The target is a DUF6883 domain-containing protein from Alphaproteobacteria, possibly just one domain of it.

Target sequence: MATLPNGGRALVEPEKLTGYILNLAHRTGRNKARVFLAALGLSTANANVLGNALSMAAQDSEAILGRTDAFGAHYAVEFVLENEGKRALVRSLWTIRTGEDFPRLVSAFVKDRSDG

The binder is an antibody Fv, numbered sequentially along each chain: VH: QVQLQQWGAGLLKPSETLSLTCAVYGVSLSGYYWYWIRQPPGKGLEWIGEINDSGITYYNPSLKSRVTISVDTSKNQFSLKLSSVTAADTAVYYCARRSRERSIPGGRGLDIWGQGTMVTVSS VL: DIQMTQSPSSLSASVGDRVTITCRASQSNYNPLNWYQQKPGKAPKLLIYATSKLQSGVPSRFSGSGSGTDFTLTISSLQPEDFATYYCQQLAGGTTTFGQGTKLEIK

Predicted structure:
């Protein structure tokens, strides 16, 4: 199983979660945030639940290399997240920037419901 | 049983190169991260650098221009070189292993340490 | 770079006391935090990994908690062998960072 290169040093910036991924007021991200709330009960008020899960997935889950370009190498990591009795498949997107050697979280969204 | 034994010269003059070796017993180098950490007398722990299971090194930015960490897989050893030493480099130097548990996050503590080597840089 | 600041830098306590040591990261991240104990003349010993999990052989009076920027090591009932210096440690991005240490002395 191939994991993220240097996934133990993966960086999840809190502003990415509270300002974008879980932000119900974000112009382009609010639909993702609504799905996180509906499917998993996640919002900015409990962003640490998602942040901790993303950090764990970066270390332990299979990663799929996508594009490599002038900005870096881009990976996807999927994992099941459970919260408050609800489960969903989360897809997370990561970049190892050119000149760096650790992954940074770019985005995340609920992909499929694993339990309905 | 995993053990780390370390050695190297303990007394240096300014401008010399510090050279330490850590031998690993009971496990191969692959699959782990191998660390150098130092502690000046009466002071705290300072990370110097590490080498991962792919041979990639990570160095403390404040030391990066002077540090080389390398492996010798045939001897199951890794080493530290620190060039251009000064009195500020006087410290106990430790080698260590970062623990790994594949199935849970944070099983990445430094679980095995060498006994330390006191290095004194004379004035 | 992440800097780790421990509080207090030193403290005196009596056997049987509850002791709390804190570690603050200069910026929030979701990586777990480790705790080490060091006695004079000896190498550090891993106590807590993954923020809250006890390393094998560590007594249950030790516990860890926290998230974000604020992490805590607690000793529920201090024993004579617990007088030592304690360090927190985290990996984040391109660095590995130790706190400056907290020296725990007998009162």
């Amino acid at each position: 199983m191939a994991t993220l290169p240097n996934g133990g040093r993966a960086l999840v910036e809190p502003e990415k979660l509270t300002g974008y991924i879980l932000n119900l007021a974000h112009r382009t991200g609010r639909n993702k945030a609504r799905v996180f709330l509906a499917a998993l009960g996640l919002s900015t008020a409990n962003a640490n639940v998602l942040g901790n899960a993303l950090s764990m997935a970066a270390q332990d889950s299979e990663a799929i290399l996508g594009r490599t370009d002038a900005f870096g190498a881009h990976y996807a990591v999927e994992f099941v997240l459970e919260n408050e009795g609800k489960r969903a498949l989360v897809r997370s997107l990561w970049t190892i920037r050119t000149g760096e050697d650790f992954p940074r979280l770019v985005s995340a969204f609920v992909k499929d419901r694993s339990d309905g | 049983q995993v053990q780390l034994q370390q050695w190297g010269a303990g007394l240096l003059k300014p401008s010399e190169t510090l050279s330490l070796t850590c031998a690993v017993y009971g496990v191969s180098l692959s699959g782990y991260y191998w660390y150098w950490i130092r502690q000046p007398p009466g002071k705290g722990l300072e990370w110097i650098g590490e080498i991962n299971d792919s041979g990639i090194t990570y160095y403390n930015p404040s030391l990066k221009s002077r540090v080389t960490i390398s492996v010798d897989t045939s001897k199951n050893q890794f080493s530290l070189k620190l060039s251009s030493v000064t009195a500020a480099d006087t410290a106990v130097y430790y080698c260590a292993r970062r623990s790994r548990e594949r199935s849970i996050p944070g099983g990445r503590g430094l679980d095995i340490w060498g006994q330390g080597t006191m290095v004194t840089v004379s004035s | 770079d992440i800097q780790m600041t421990q509080s207090p830098s030193s403290l005196s306590a009596s056997v049987g006391d509850r002791v709390t040591i804190t570690c603050r990261a200069s910026q929030s991240n979701y990586n777990p935090l480790n705790w080490y104990q060091q006695k004079p003349g000896k190498a550090p010993k891993l106590l807590i990994y993954a923020t809250s999990k006890l390393q094998s052989g560590v007594p249950s009076r030790f516990s860890g908690s926290g998230s974000g920027t604020d992490f805590t090591l607690t000793i529920s009932s201090l024993q004579p062998e617990d007088f030592a210096t304690y360090y927190c440690q985290q990996l984040a991005g391109g660095t590995t960072t130790f706190g400056q240490g907290t020296k725990l002395e007998i009162k």

The site spans a loop carrying Arg9, helical surface around Pro14 and from Ala47 to Asp60, and another loop bearing Asp101 and Phe102. All structures and outcomes here are computed, and none comes from an assay. Each candidate is built on, and compared with, the best design so far.

Heavy Glu101 grazes the target's Asp60, and light Gly94 grazes Arg9 and Phe102. How would heavy Glu101Ser with light Gly94Ala change the interaction?

Prediction: It likely wouldn't change it. Ser101 brushes Gln59 and Ala94 rests against Phe102, apparently to little effect. The starting design stays.

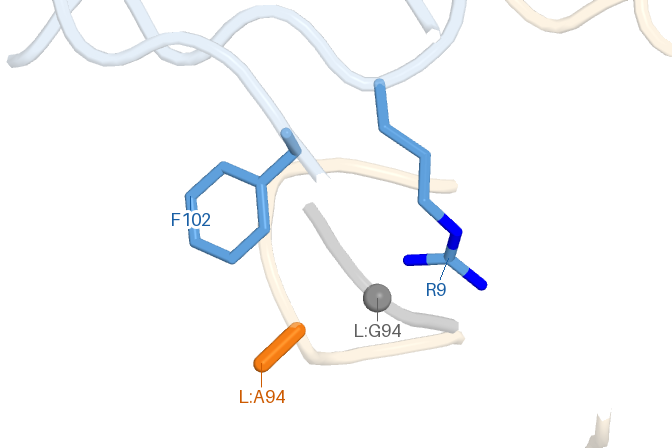
Light Gly94Ala near Arg9 and Phe102, with the old side chain gray, the new one orange and target residues blue. These views use one predicted model apiece and draw its polar contacts as dashes; the text follows the consensus of the predictions, so the two can differ.

Heavy Ile104 skims Asp60, while light Tyr30 nestles among the target's Val12, Pro14, Leu17, Asn48, Gly51 and Asn52. Is binding preserved, improved or reduced following heavy Ile104Leu and light Tyr30Trp?

Prediction: Reduced. No reliable pose emerges. Tryptophan may be too bulky for the tyrosine's niche, though either change could be responsible.

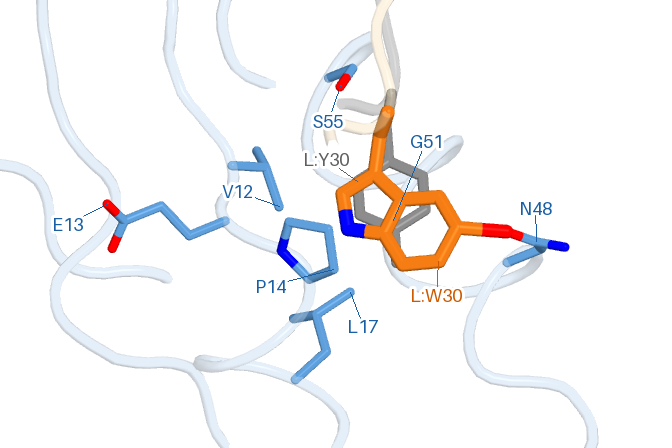
Light Tyr30Trp with target residues including Val12, Pro14, Leu17 and Asn48.

Heavy Tyr58, in CDR-H2, lies against the target's Asp101. After Tyr58Ser, does the antibody bind more or less avidly?

Prediction: Much more avidly, it seems. Ser58 hydrogen-bonds to Arg9 and Asp101, and the pose shifts, settling heavy Pro105 on Ser55. Heavy Arg98 leaves the like-charged Arg9, although heavy Glu50 and light Thr95 lose their bonds to it. A small hydroxyl side chain probably suits this charged spot better than a ring. This becomes the best design so far.

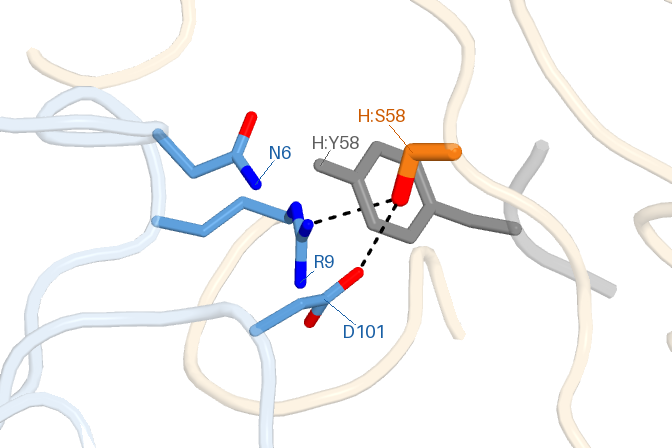
Heavy Tyr58Ser beside Asn6, Arg9 and Asp101.

Heavy Arg102 just reaches Asp60, and the backbone of light Gly94 now hydrogen-bonds to Arg9. How would heavy Arg102Tyr with light Gly94Pro alter the interaction?

Prediction: It would weaken it greatly. Tyr102 still only skims Asp60, while Pro94 trades the backbone bond for packing on Phe102. Other bonds to Arg9 return without rescuing the pair. Removing a positive charge near Asp60 may be the cost, but the changes can't be separated.

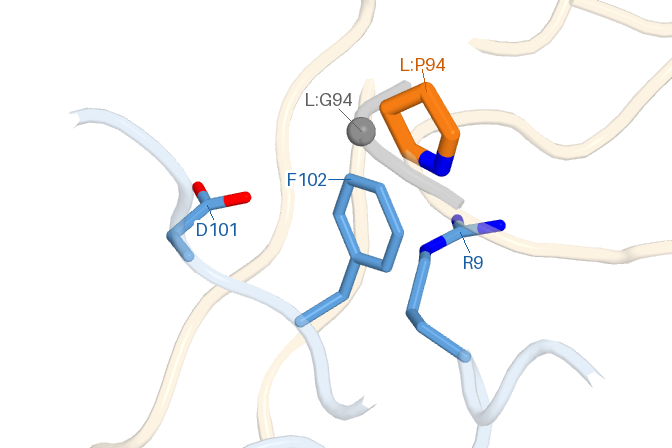
Light Gly94Pro with Arg9, Asp101 and Phe102.

Light Ser28, in CDR-L1, sits against the target's Pro14. Is binding preserved, improved or reduced following Ser28Asn?

Prediction: Reduced. Asn28 only brushes Val12, Pro14 and Asn48. Heavy Arg102 gains a salt bridge to Asp60, but light Asn31 and Gly93 lose hydrogen bonds to the Arg9 loop, which may outweigh it.

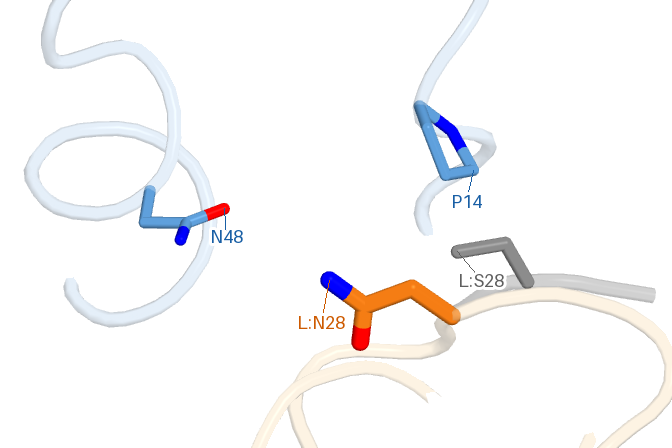
Light Ser28Asn near Pro14 and Asn48.

Light Ala92 makes glancing contact with Arg9. After Ala92Tyr together with light Ser28Asn, again replacing the serine on Pro14, is binding more or less avid?

Prediction: Less avid, it seems. Asn28 hydrogen-bonds to Asn48, but Tyr92 merely grazes Arg9 and Leu11. The pose moves, and heavy Tyr35 and Glu50 engage Arg9 as heavy Ser58 lets go. The added ring appears to contribute little.

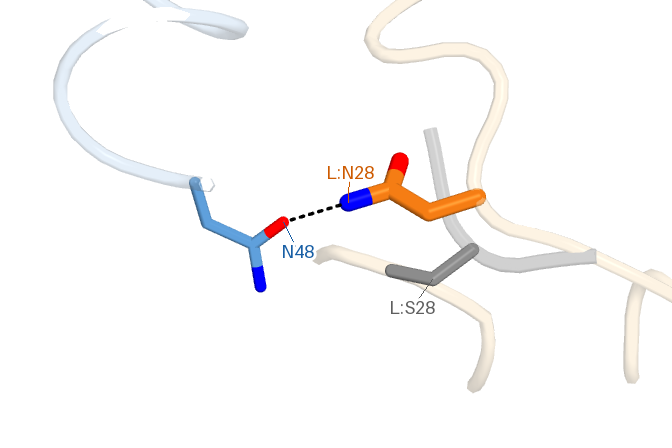
Light Ser28Asn near Asn48, with the two binders superimposed.

Light Thr95, in CDR-L3, lies at the edge of Arg9. How would Thr95Val change the interaction?

Prediction: It would weaken it sharply. In a shifted pose, Val95 bonds to Arg9 through its backbone, but heavy Ser58 loses Arg9 and heavy Pro105 leaves Ser55. Valine has threonine's shape without its hydroxyl, so that polar group may help position the loop.

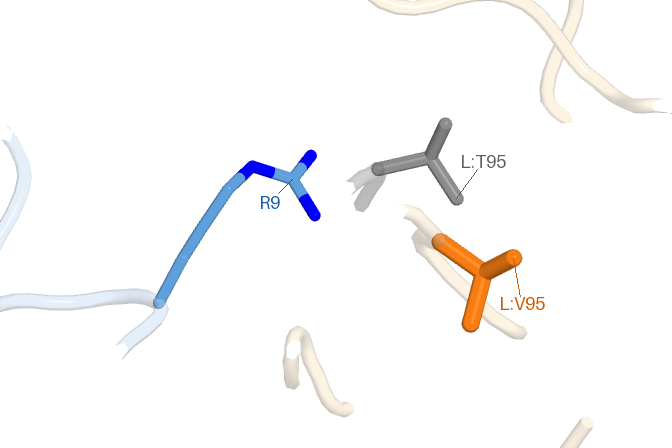
Light Thr95Val beside Arg9.

Light Tyr30 fills its niche by Pro14, and light Gly93 holds Arg9 through backbone hydrogen bonds. Is binding preserved, improved or reduced following light Tyr30Phe and Gly93Val?

Prediction: Greatly reduced, with no dependable pose. A branched side chain could distort the glycine's close approach to Arg9, though the missing tyrosine hydroxyl may matter too.

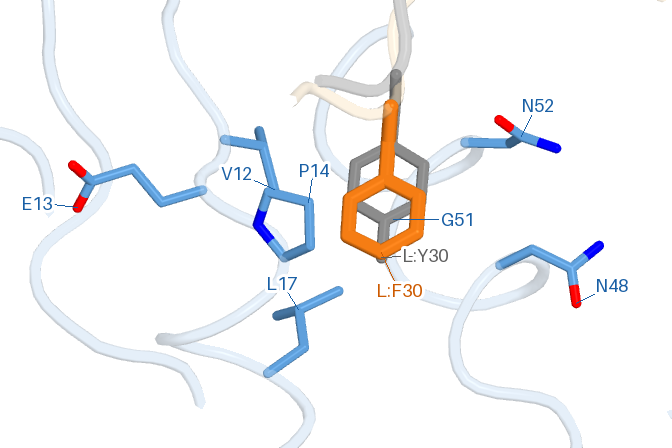
Light Tyr30Phe with target residues including Val12, Pro14, Leu17 and Asn48.

Light Leu91 lightly touches the target's Gly8 and Arg9. After Leu91Val, does the antibody bind more or less avidly?

Prediction: Far less avidly, it seems. Val91 packs against Arg9 and the heavy Glu50 salt bridge returns, yet heavy Ser58 swaps Arg9 for Asn6 and light Asn31 releases Ala10. The contacts don't clearly explain so large a drop, but leucine's particular shape may matter.

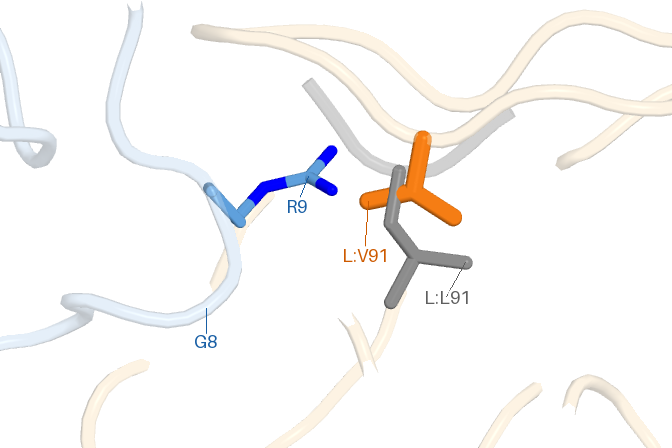
Light Leu91Val next to Gly8 and Arg9.

How would heavy Arg102Tyr, at the fringe of Asp60, combined with light Leu91Gln, beside Gly8 and Arg9, affect the interaction?

Prediction: It would weaken it severely, leaving no trustworthy pose. The pair removes both a charge near an acid and a hydrophobic side chain, and either loss could be decisive.

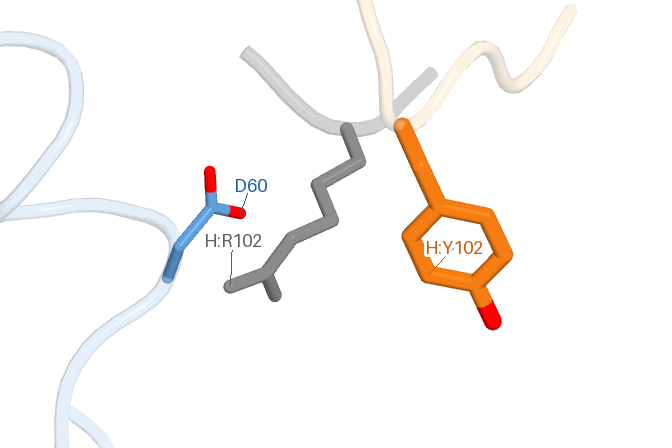
Heavy Arg102Tyr overlaid near Asp60.

Is binding preserved, improved or reduced following light Tyr30Thr, in the niche by Pro14, and light Gly93Val, where the backbone meets Arg9?

Prediction: Greatly reduced, and the complex can't be placed with confidence. Threonine would fill little of the niche. Both candidates with Val93 fare badly, which casts suspicion on it, but both also replace Tyr30.

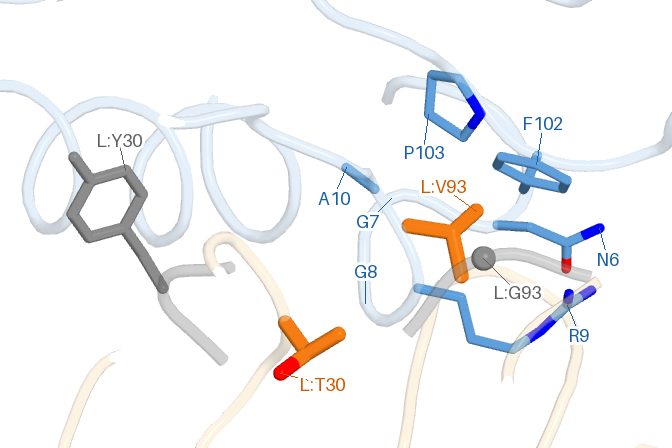
Light Tyr30Thr and Gly93Val overlaid, with target residues including Gly8, Arg9, Ala10 and Phe102.

Heavy Pro105 rests on the target's Ser55 and Met56, while light Leu91 borders Gly8 and Arg9. After heavy Pro105Thr and light Leu91Phe, is binding more or less avid?

Prediction: Much less avid, it seems. Thr105 only skims Asn52 and Met56, Phe91 makes little contact, and heavy Ser58 loses its bond to Asp101. Giving up proline's packing and rigidity may contribute, as may the ring at 91.

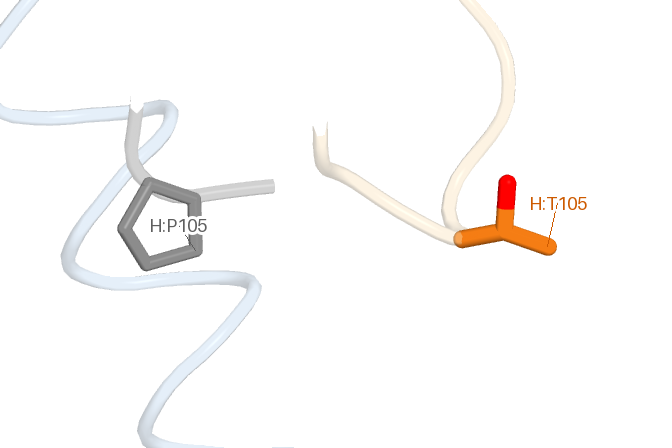
Heavy Pro105Thr in superimposed binders, with no target residue close enough to draw.

The backbone of heavy Ser103 hydrogen-bonds to Asp60, and light Ser28 leans on Pro14. How would heavy Ser103Gly with light Ser28Asn change the interaction?

Prediction: It would strengthen it. Gly103 keeps the backbone bond and Asn28 hydrogen-bonds to Asn48. Heavy Trp47, Glu50 and Ser58 close around Arg9, though light Asn31 releases Ala10. Since Ser28Asn alone was unfavorable, the glycine seems to tip the balance, perhaps by letting CDR-H3 relax. Both changes are carried forward.

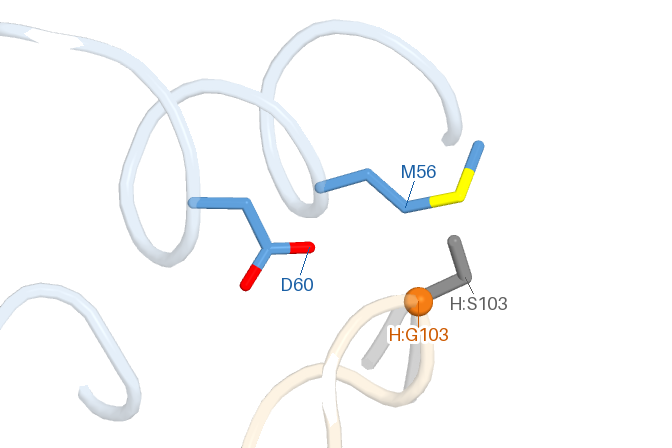
Heavy Ser103Gly near Met56 and Asp60.

Heavy Arg98 now sits near the target's Arg9, and light Gly94 grazes Arg9 and Phe102. Is binding preserved, improved or reduced following heavy Arg98Ala and light Gly94Pro?

Prediction: Improved. Ala98 makes no lasting contact, and Pro94 packs against Phe102. Heavy Tyr35 bonds to Arg9, heavy Asn52 bonds to Asn6, and heavy Ile56 meets Pro5. Relief of charge repulsion is a plausible reason, though neither change is tested alone. Pro94's earlier poor showing evidently depended on its context. Both changes are kept.

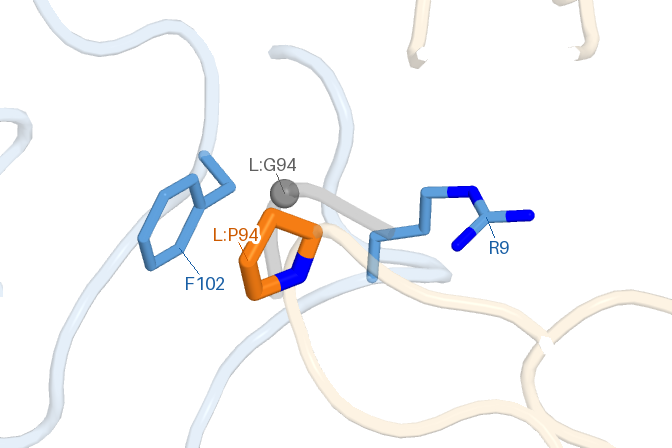
Light Gly94Pro with Arg9 and Phe102.

Heavy Thr57 brushes Asp101, and light Leu91 now packs against Arg9. After heavy Thr57His and light Leu91Trp, does the antibody bind more or less avidly?

Prediction: Far less avidly, it seems, with no convincing pose. Tryptophan could crowd Arg9, although the histidine may share the blame.

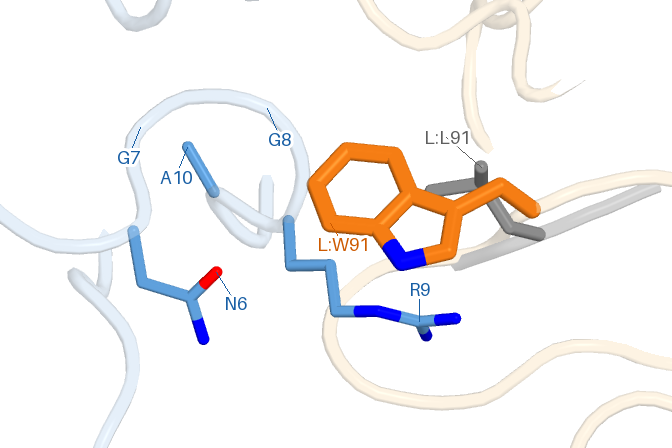
Light Leu91Trp overlaid on the target loop from Asn6 to Ala10.

Heavy Tyr33 grazes Gln59. How would Tyr33Leu, paired with light Leu91Phe against Arg9, change the interaction?

Prediction: It would weaken it substantially. Both new residues pack on Arg9, but heavy Trp47, Asn52 and Ile56 lose contacts with Arg9, Asn6 and Pro5, respectively. The new side chains may displace better partners.

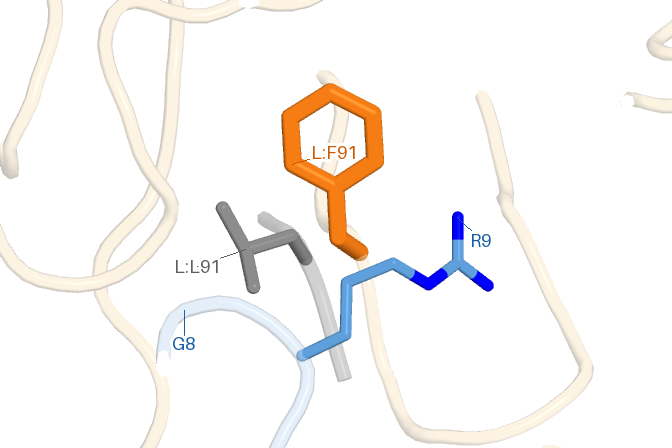
Light Leu91Phe beside Gly8 and Arg9.

The best design overall carries heavy Tyr58Ser, Arg98Ala and Ser103Gly with light Ser28Asn and Gly94Pro. It is predicted to bind far better than the start, with a confidently modelled interface.

Final sequence: VH: QVQLQQWGAGLLKPSETLSLTCAVYGVSLSGYYWYWIRQPPGKGLEWIGEINDSGITSYNPSLKSRVTISVDTSKNQFSLKLSSVTAADTAVYYCARASRERGIPGGRGLDIWGQGTMVTVSS VL: DIQMTQSPSSLSASVGDRVTITCRASQNNYNPLNWYQQKPGKAPKLLIYATSKLQSGVPSRFSGSGSGTDFTLTISSLQPEDFATYYCQQLAGPTTTFGQGTKLEIK

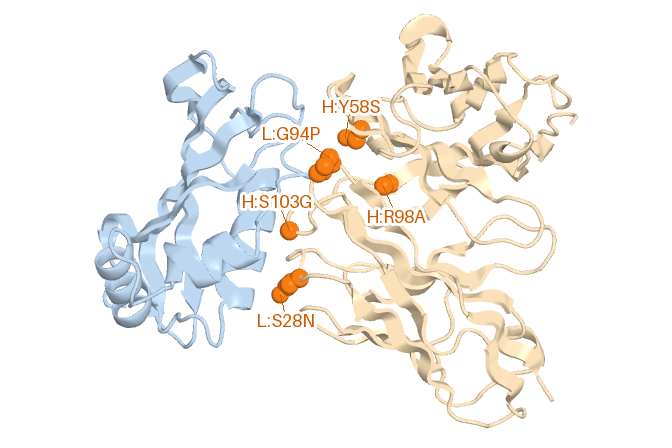
The final complex, with the target pale blue, the binder pale orange and changed side chains as orange spheres.

The predictions favor a binder built around the target's Arg9. That means an acid at heavy 50, hydrogen bonds from heavy Tyr35, light Thr96 and the CDR-L3 backbone, and packing from heavy Trp47 and light Leu91. Heavy 58 does better as a small polar serine than as tyrosine, and heavy 98 probably does better uncharged.

Beyond Arg9, they favor light Tyr30 in the niche by Pro14, heavy Pro105 on Ser55 and Met56, and a CDR-H3 backbone bonded to Gln59 and Asp60, with arginine at 102 and glycine at 103. Light Asn28 and Pro94 reach Asn48 and Phe102, but appear only in particular winning combinations.

They argue against replacing light Leu91 or Thr95, each costly when changed to valine alone. With less certainty, because those changes came in pairs, they also discourage replacing light Tyr30, light Gly93 or heavy Arg102.